Scientist: How does a nanobody grip a surface that mixes greasy side chains with polar and charged ones, spread over helices and strands? That is the problem posed by this site on the twitching motility protein PilT from Enterobacteriaceae.

The target sequence is: MSFRRRRKIRFRSQLAGSLCAVLAQKLLPARQGGRVALYELLVNTPAVANLIREGKVHQLPGVMQTGMQAGMLTFTQSFQQRVAAGAL

The starting nanobody is: QVQLQESGGGLVQAGGSLRLSCAASGRTDSISITGWFRQAPGKEREFVAAIDLSSGSTNYADSVKGRFTISRDNAKNTVYLQMNSLKPEDTAVYYCAANVRISGPDHRLYWGQGTQVTVSS

This is the structural model for those sequences.
């Protein structure tokens, strides 16, 4: 195991153990004036933590997409919500 | 700026299929999400489907789940809506829309001109 691989494994383990959530935002002009945000929220559930430890970040969108009960949200789901609310 | 051109609409019998295309031009590298919307006469515009072009994440309205599939061809800067098992209730003008990053967190929504889909019983 190379020095760089050991550092990456240690970093991922520390991140998986300490992360609470990641919130990302996209701001759009609202239909009624002002601005409205789309949100993407990653919550560090045990499933998410395991993916982070294993370096499988490419699988996170799928977990977020099915993780609404844990409070997770993708930008595409947020987009649907904003349109349904008449904000876009 | 981004320009969007829908194509692939038309008249089809119930149970049939159509594929809509949304071709993007201009600052296409800044497009983050592309979505499909529809508006039937006398109704509010409704969400149909969207795809996040970076993650590949998709989302569908309940009324189209299992029948419609959104997909992309990044080389052609084109997003598709495959519509199967079409119903007369799917009759509408279909619009594509793109969320385009302007700077930092700021985005702008661009709309296509729409393409008519008519499903006859």

Colleague: The structures and the changes in binding are all computed by a model that judges predicted interfaces, so nothing here is measured. Numbering runs sequentially along each chain, with no antibody scheme. Each step is compared with the parent sequence, the best design up to that point.

Scientist: What happens with G35→D in the nanobody's CDR1 and S55→K in CDR2?

Colleague: Predicted binding is greatly reduced, and the model cannot place the variant reliably. Binder G35 grazes target F79, and binder S55 rests against target P61. Putting charges beside these nonpolar groups could be costly, but either swap might be responsible.

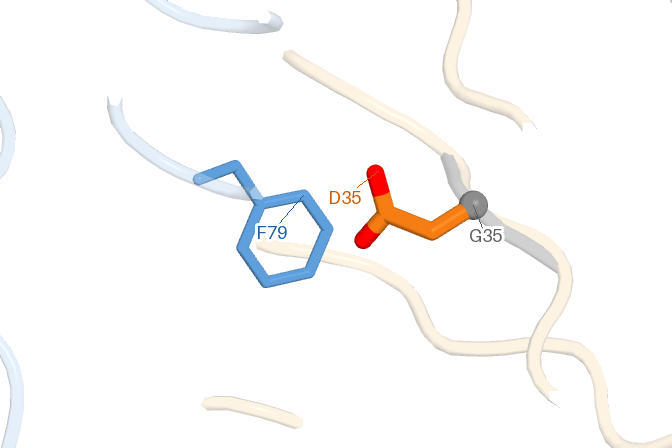
G35→D near target F79, with the variant laid onto the earlier design's pose, the old side chain gray, the new one orange and target residues blue. These views use one predicted model apiece and draw its polar contacts as dashes; only those that persist from model to model count as bonds in the text.

Scientist: And H107→S, in CDR3?

Colleague: That is predicted to be severely damaging. The histidine lies against target K26 and L28 while its backbone hydrogen-bonds to the backbone of target L27. With serine, no dependable pose emerges. Serine has the same backbone groups, so the missing ring is the likely cause.

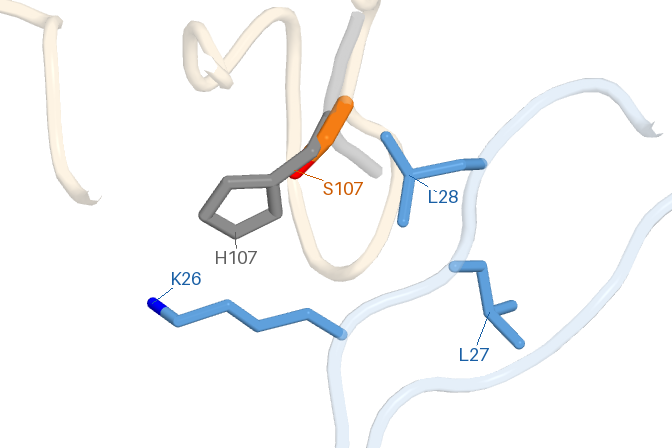
H107→S beside target K26, L27 and L28.

Scientist: What about its neighbour, D106→F?

Colleague: The swap is predicted to be neutral. The aspartate forms a salt bridge with target R35, whereas phenylalanine leans on R35 and L27. The new packing may roughly repay the lost charge pair. The parent sequence keeps D106.

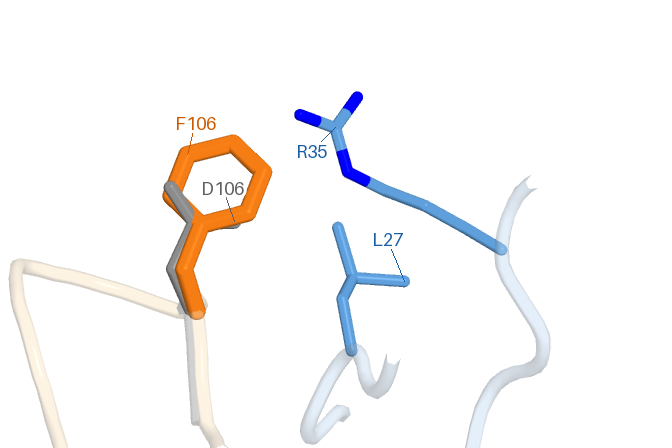
D106→F with target L27 and R35.

Scientist: How do S57→E and N59→H fare together in CDR2?

Colleague: They are predicted to be beneficial, and both enter the parent sequence. Binder S57 hydrogen-bonds to target T76. The longer glutamate reaches Q65, T74 and T76 with hydrogen bonds and lies along P61, T74 and T76, and amides and hydroxyls are natural donors for a carboxylate. At binder position 59, histidine gives up asparagine's bond to the T76 backbone, but keeps the packing against T76 and Q77 and the hydrogen bond to Q80, which it now also rests against. Binder A50 loses touch with target F79. The credit belongs to the pair.

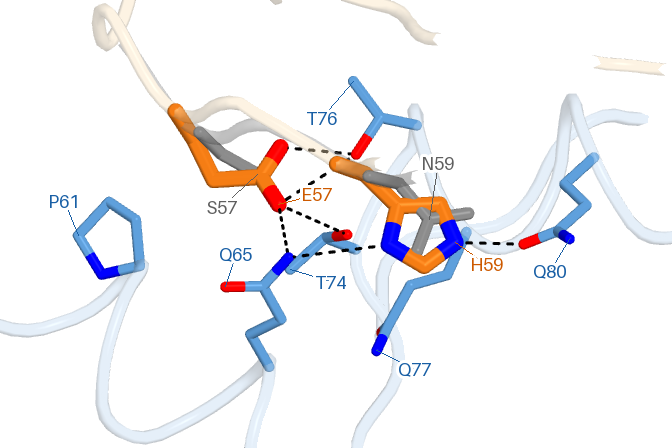
S57→E and N59→H among target P61, Q65, T74, T76, Q77 and Q80.

Scientist: What does D106→F do in this background?

Colleague: Here it ranks lower, so D106 stays. The trade is the same, a salt bridge to target R35 for packing against L27 and R35. The contacts don't explain why the verdict differs.

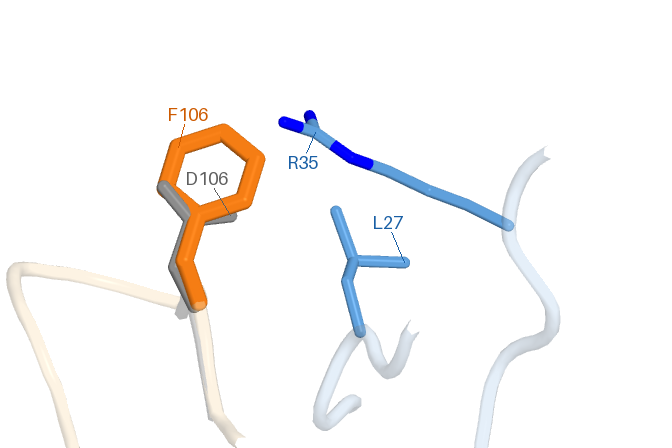
D106→F next to target L27 and R35.

Scientist: Suppose we take H107→T?

Colleague: It is predicted to be strongly deleterious, with no trustworthy placement on the target. Like serine, threonine is short and carries a hydroxyl. Its extra methyl apparently cannot replace a ring spread across target K26 and L28.

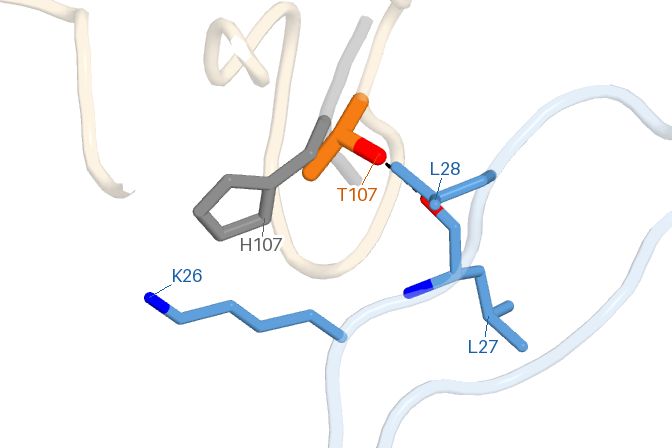
H107→T beside target K26, L27 and L28.

Scientist: And I51→S in CDR2, combined with D106→W?

Colleague: Predicted binding is reduced. Binder position 51 only skims target T76 with either side chain. Tryptophan sits against target L27 and R35, as phenylalanine does, and forfeits the salt bridge. That loss may matter, though removing the isoleucine could also unsettle the nanobody itself.

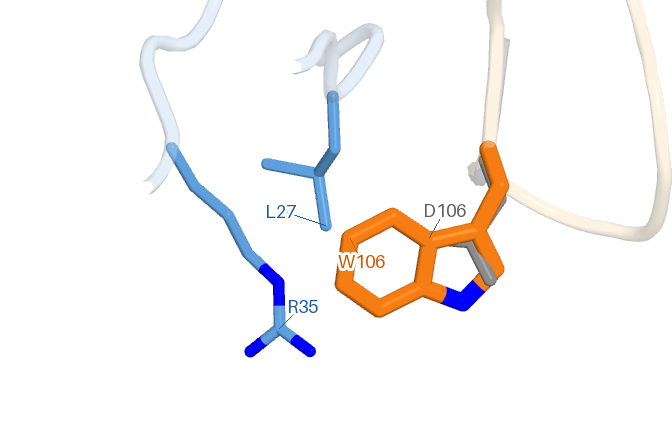
D106→W with target L27 and R35.

Scientist: What comes of P105→F with H107→Y, both in CDR3?

Colleague: This step is predicted to be advantageous, and the parent sequence takes both swaps. The contact partners are unchanged: both positions hydrogen-bond backbone to backbone with target L27, while 105 nestles against L27 and 107 against K26 and L28. Larger rings may cover the leucines and the lysine's hydrocarbon stem more fully, but that is an inference, and neither swap is isolated.

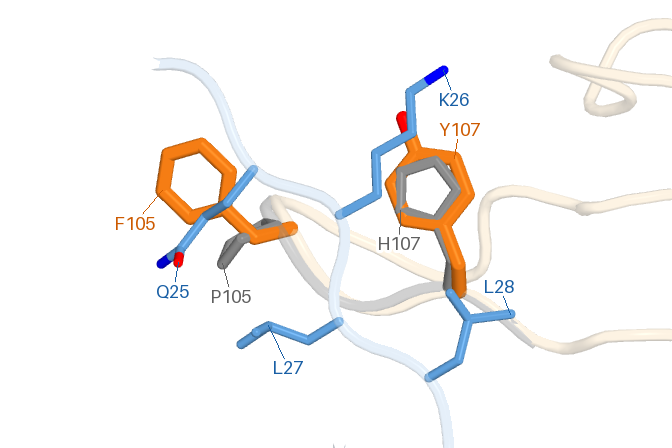
P105→F and H107→Y along target Q25, K26, L27 and L28.

Scientist: How about D52→S in CDR2 with N99→S in CDR3?

Colleague: The variant ranks far lower. Binder D52 sits near the like charge of target E40, so serine, which just brushes T76, might seem a relief. But binder N99, which in this parent touches target F79, becomes a serine that hardly reaches L28, and binder S32 loses its hydrogen bond to target K26. Any relief from repulsion seems outweighed, and the blame cannot be divided.

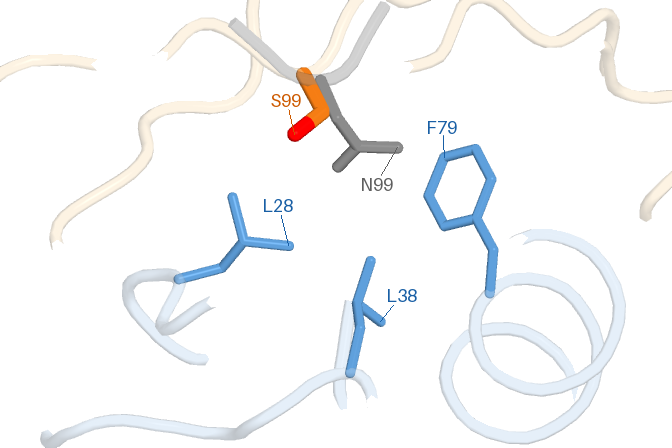
N99→S near target L28, L38 and F79.

Scientist: And N99→I alone?

Colleague: Predicted binding is improved, and I99 joins the parent sequence. Where asparagine meets only target F79, isoleucine contacts both F79 and L28. A branched hydrocarbon plausibly suits the space between these nonpolar residues better than an amide, which pays a price for leaving water.

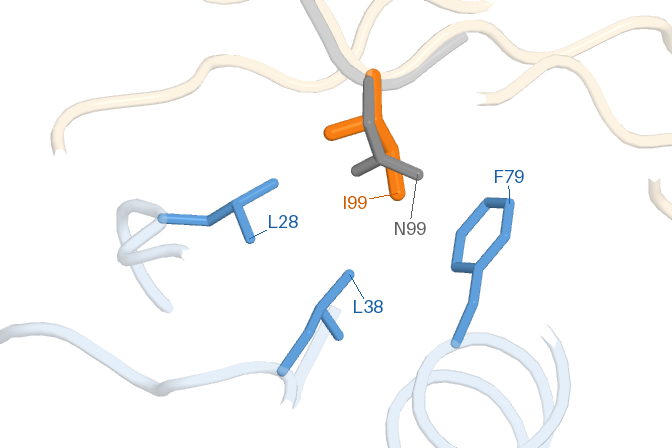
N99→I near target L28, L38 and F79.

Scientist: What is the result of E57→P with Y107→V?

Colleague: The pair is predicted to be highly damaging. Proline retains contact with target P61 but loses the glutamate's hydrogen bonds to Q65, T74 and T76. Valine keeps the tyrosine's partners, yet binder S32 lets go of target K26 and binder I99 leaves L28, while binder I33 gains contact with K26. Both ends of the interface are disturbed, so either could contribute.

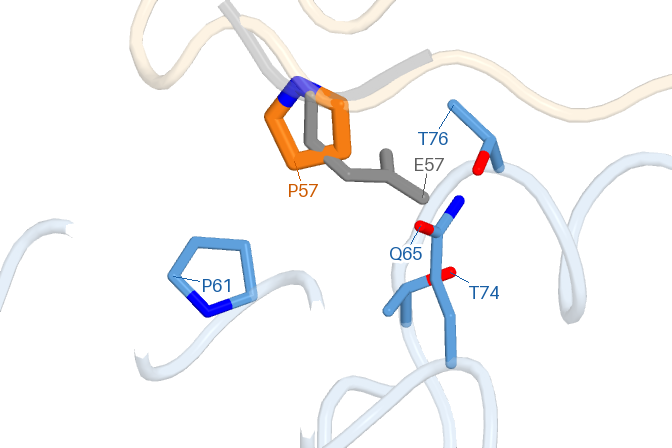
E57→P with target P61, Q65, T74 and T76.

Scientist: What does F105→L do?

Colleague: It is predicted to be tolerated, with essentially no change, and F105 remains. Leucine preserves both the backbone hydrogen bond and the side-chain contact with target L27. This position does not appear to need an aromatic ring.

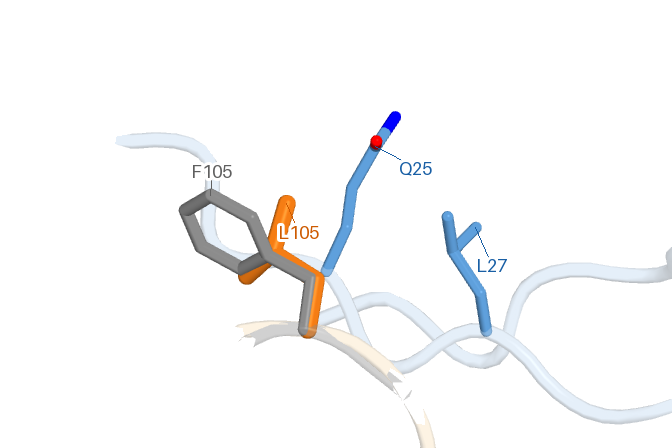
F105→L beside target Q25 and L27.

Scientist: What if E57→S and H59→N restore the original CDR2?

Colleague: That design ranks lower. Serine makes only glancing contact with target P61, Q65, T74 and T76, without the glutamate's hydrogen bonds. Asparagine recovers its bond to the T76 backbone, and binder A50 regains target F79, but these apparently fall short. The predictions still favor E57 with H59 after the changes to CDR3.

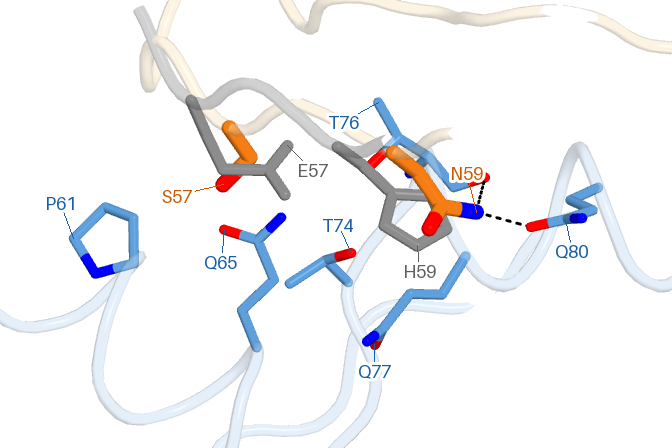
E57→S and H59→N among target P61, Q65, T74, T76, Q77 and Q80.

Scientist: And I33→N in CDR1, together with D52→S?

Colleague: Predicted binding is sharply reduced. Binder I33 lies against the rings of target F75 and F79, and asparagine exchanges that for hydrogen bonds to K26 and T76. Binder S52 again only brushes T76, and binder A50 loses its contact there. Giving up nonpolar packing is a plausible cause, but D52→S appears in both this large drop and an earlier one, so the aspartate may matter despite its proximity to target E40.

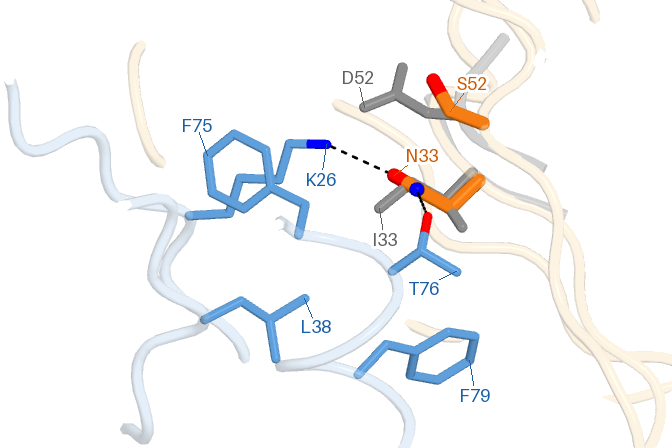
I33→N and D52→S with target K26, L38, F75, T76 and F79.

Scientist: How does S32→R in CDR1 go with Y107→H?

Colleague: Predicted binding is about unchanged, so the parent sequence stands. Arginine replaces serine's hydrogen bond to target K26 with a positive charge near that lysine. Histidine keeps the contacts with target K26, L27 and L28. Binder I33 picks up K26, and binder I99 loses L28. The contacts don't explain why this costs so little, but histidine looks workable at 107 here too.

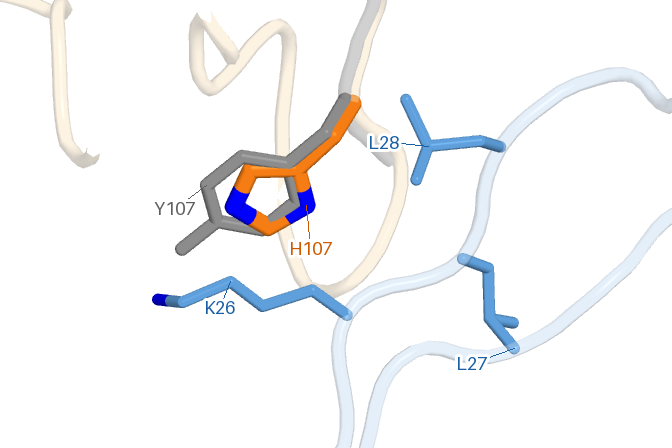
Y107→H beside target K26, L27 and L28.

Scientist: What about Y107→V by itself?

Colleague: It is predicted to be deleterious. Valine still touches target K26 and L28 and keeps the backbone bond to L27. As before, binder S32 loses K26 and I99 loses L28, while I33 gains K26. Similar shifts accompany the neutral step containing histidine, so the likelier cause is that valine covers less surface than a ring. The drop is milder than with E57→P included, which suggests that the proline carries its own cost.

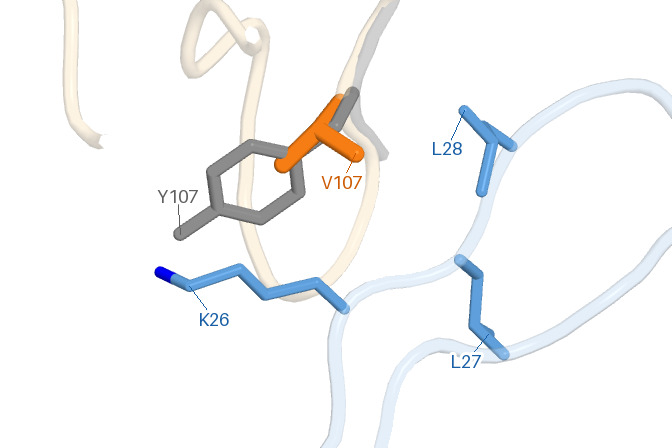
Y107→V beside target K26, L27 and L28.

Scientist: And S32→N with I99→N?

Colleague: These rank much lower, and the model finds no convincing arrangement for the complex. The swaps alter the serine that bonds to target K26 and the isoleucine that spans L28 and F79. Earlier parents hold a pose with N99, so its return alone seems an incomplete explanation. S32→N or the combination may be involved.

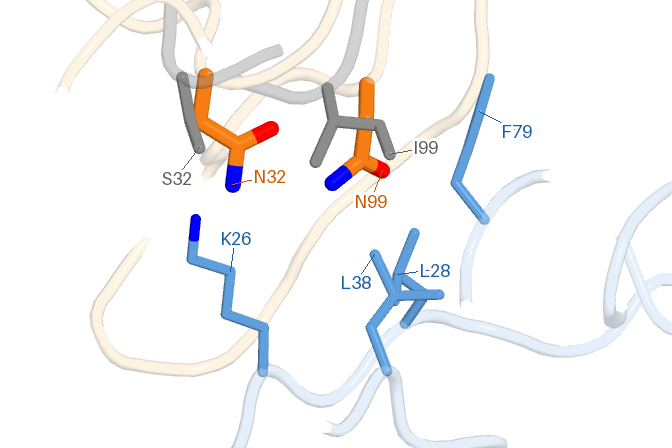
S32→N and I99→N with target K26, L28, L38 and F79.

Scientist: Which design comes out best overall?

Colleague: The one carrying S57→E, N59→H, N99→I, P105→F and H107→Y. It ranks far higher than the start, and its interface is predicted with confidence.

Its sequence is: QVQLQESGGGLVQAGGSLRLSCAASGRTDSISITGWFRQAPGKEREFVAAIDLSSGETHYADSVKGRFTISRDNAKNTVYLQMNSLKPEDTAVYYCAAIVRISGFDYRLYWGQGTQVTVSS

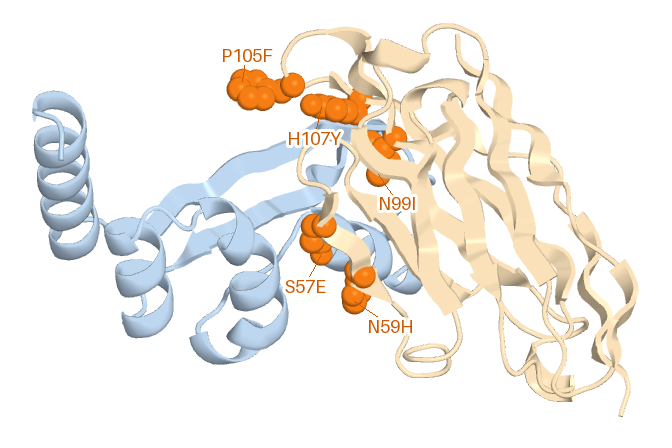
The whole final complex, with the target pale blue, the binder pale orange and the side chains that differ from the start as orange spheres.

Scientist: So what does this target want from a binder?

Colleague: The predictions favor nonpolar cover around target F79, supplied by binder I33, F37, I99 and L109, with I99 also reaching target L28. Along the target strand from K26 to L28, they favor backbone pairing from binder positions 105 and 107, with phenylalanine or leucine at 105 and a ring, tyrosine or histidine, at 107. On the polar patch, they favor binder E57 bonding to target Q65, T74 and T76, together with H59 against Q80. Aspartate is the safer choice at 106, opposite target R35, since aromatic replacements at best break even.

The clearest thing to avoid is serine, threonine or valine at binder position 107. Proline at 57 also looks costly. Charges at 35 and 55, asparagine at 32 or 33, and serine at 52 or 99 all appear in designs that rank far lower, though only in paired swaps, so those warnings are less certain.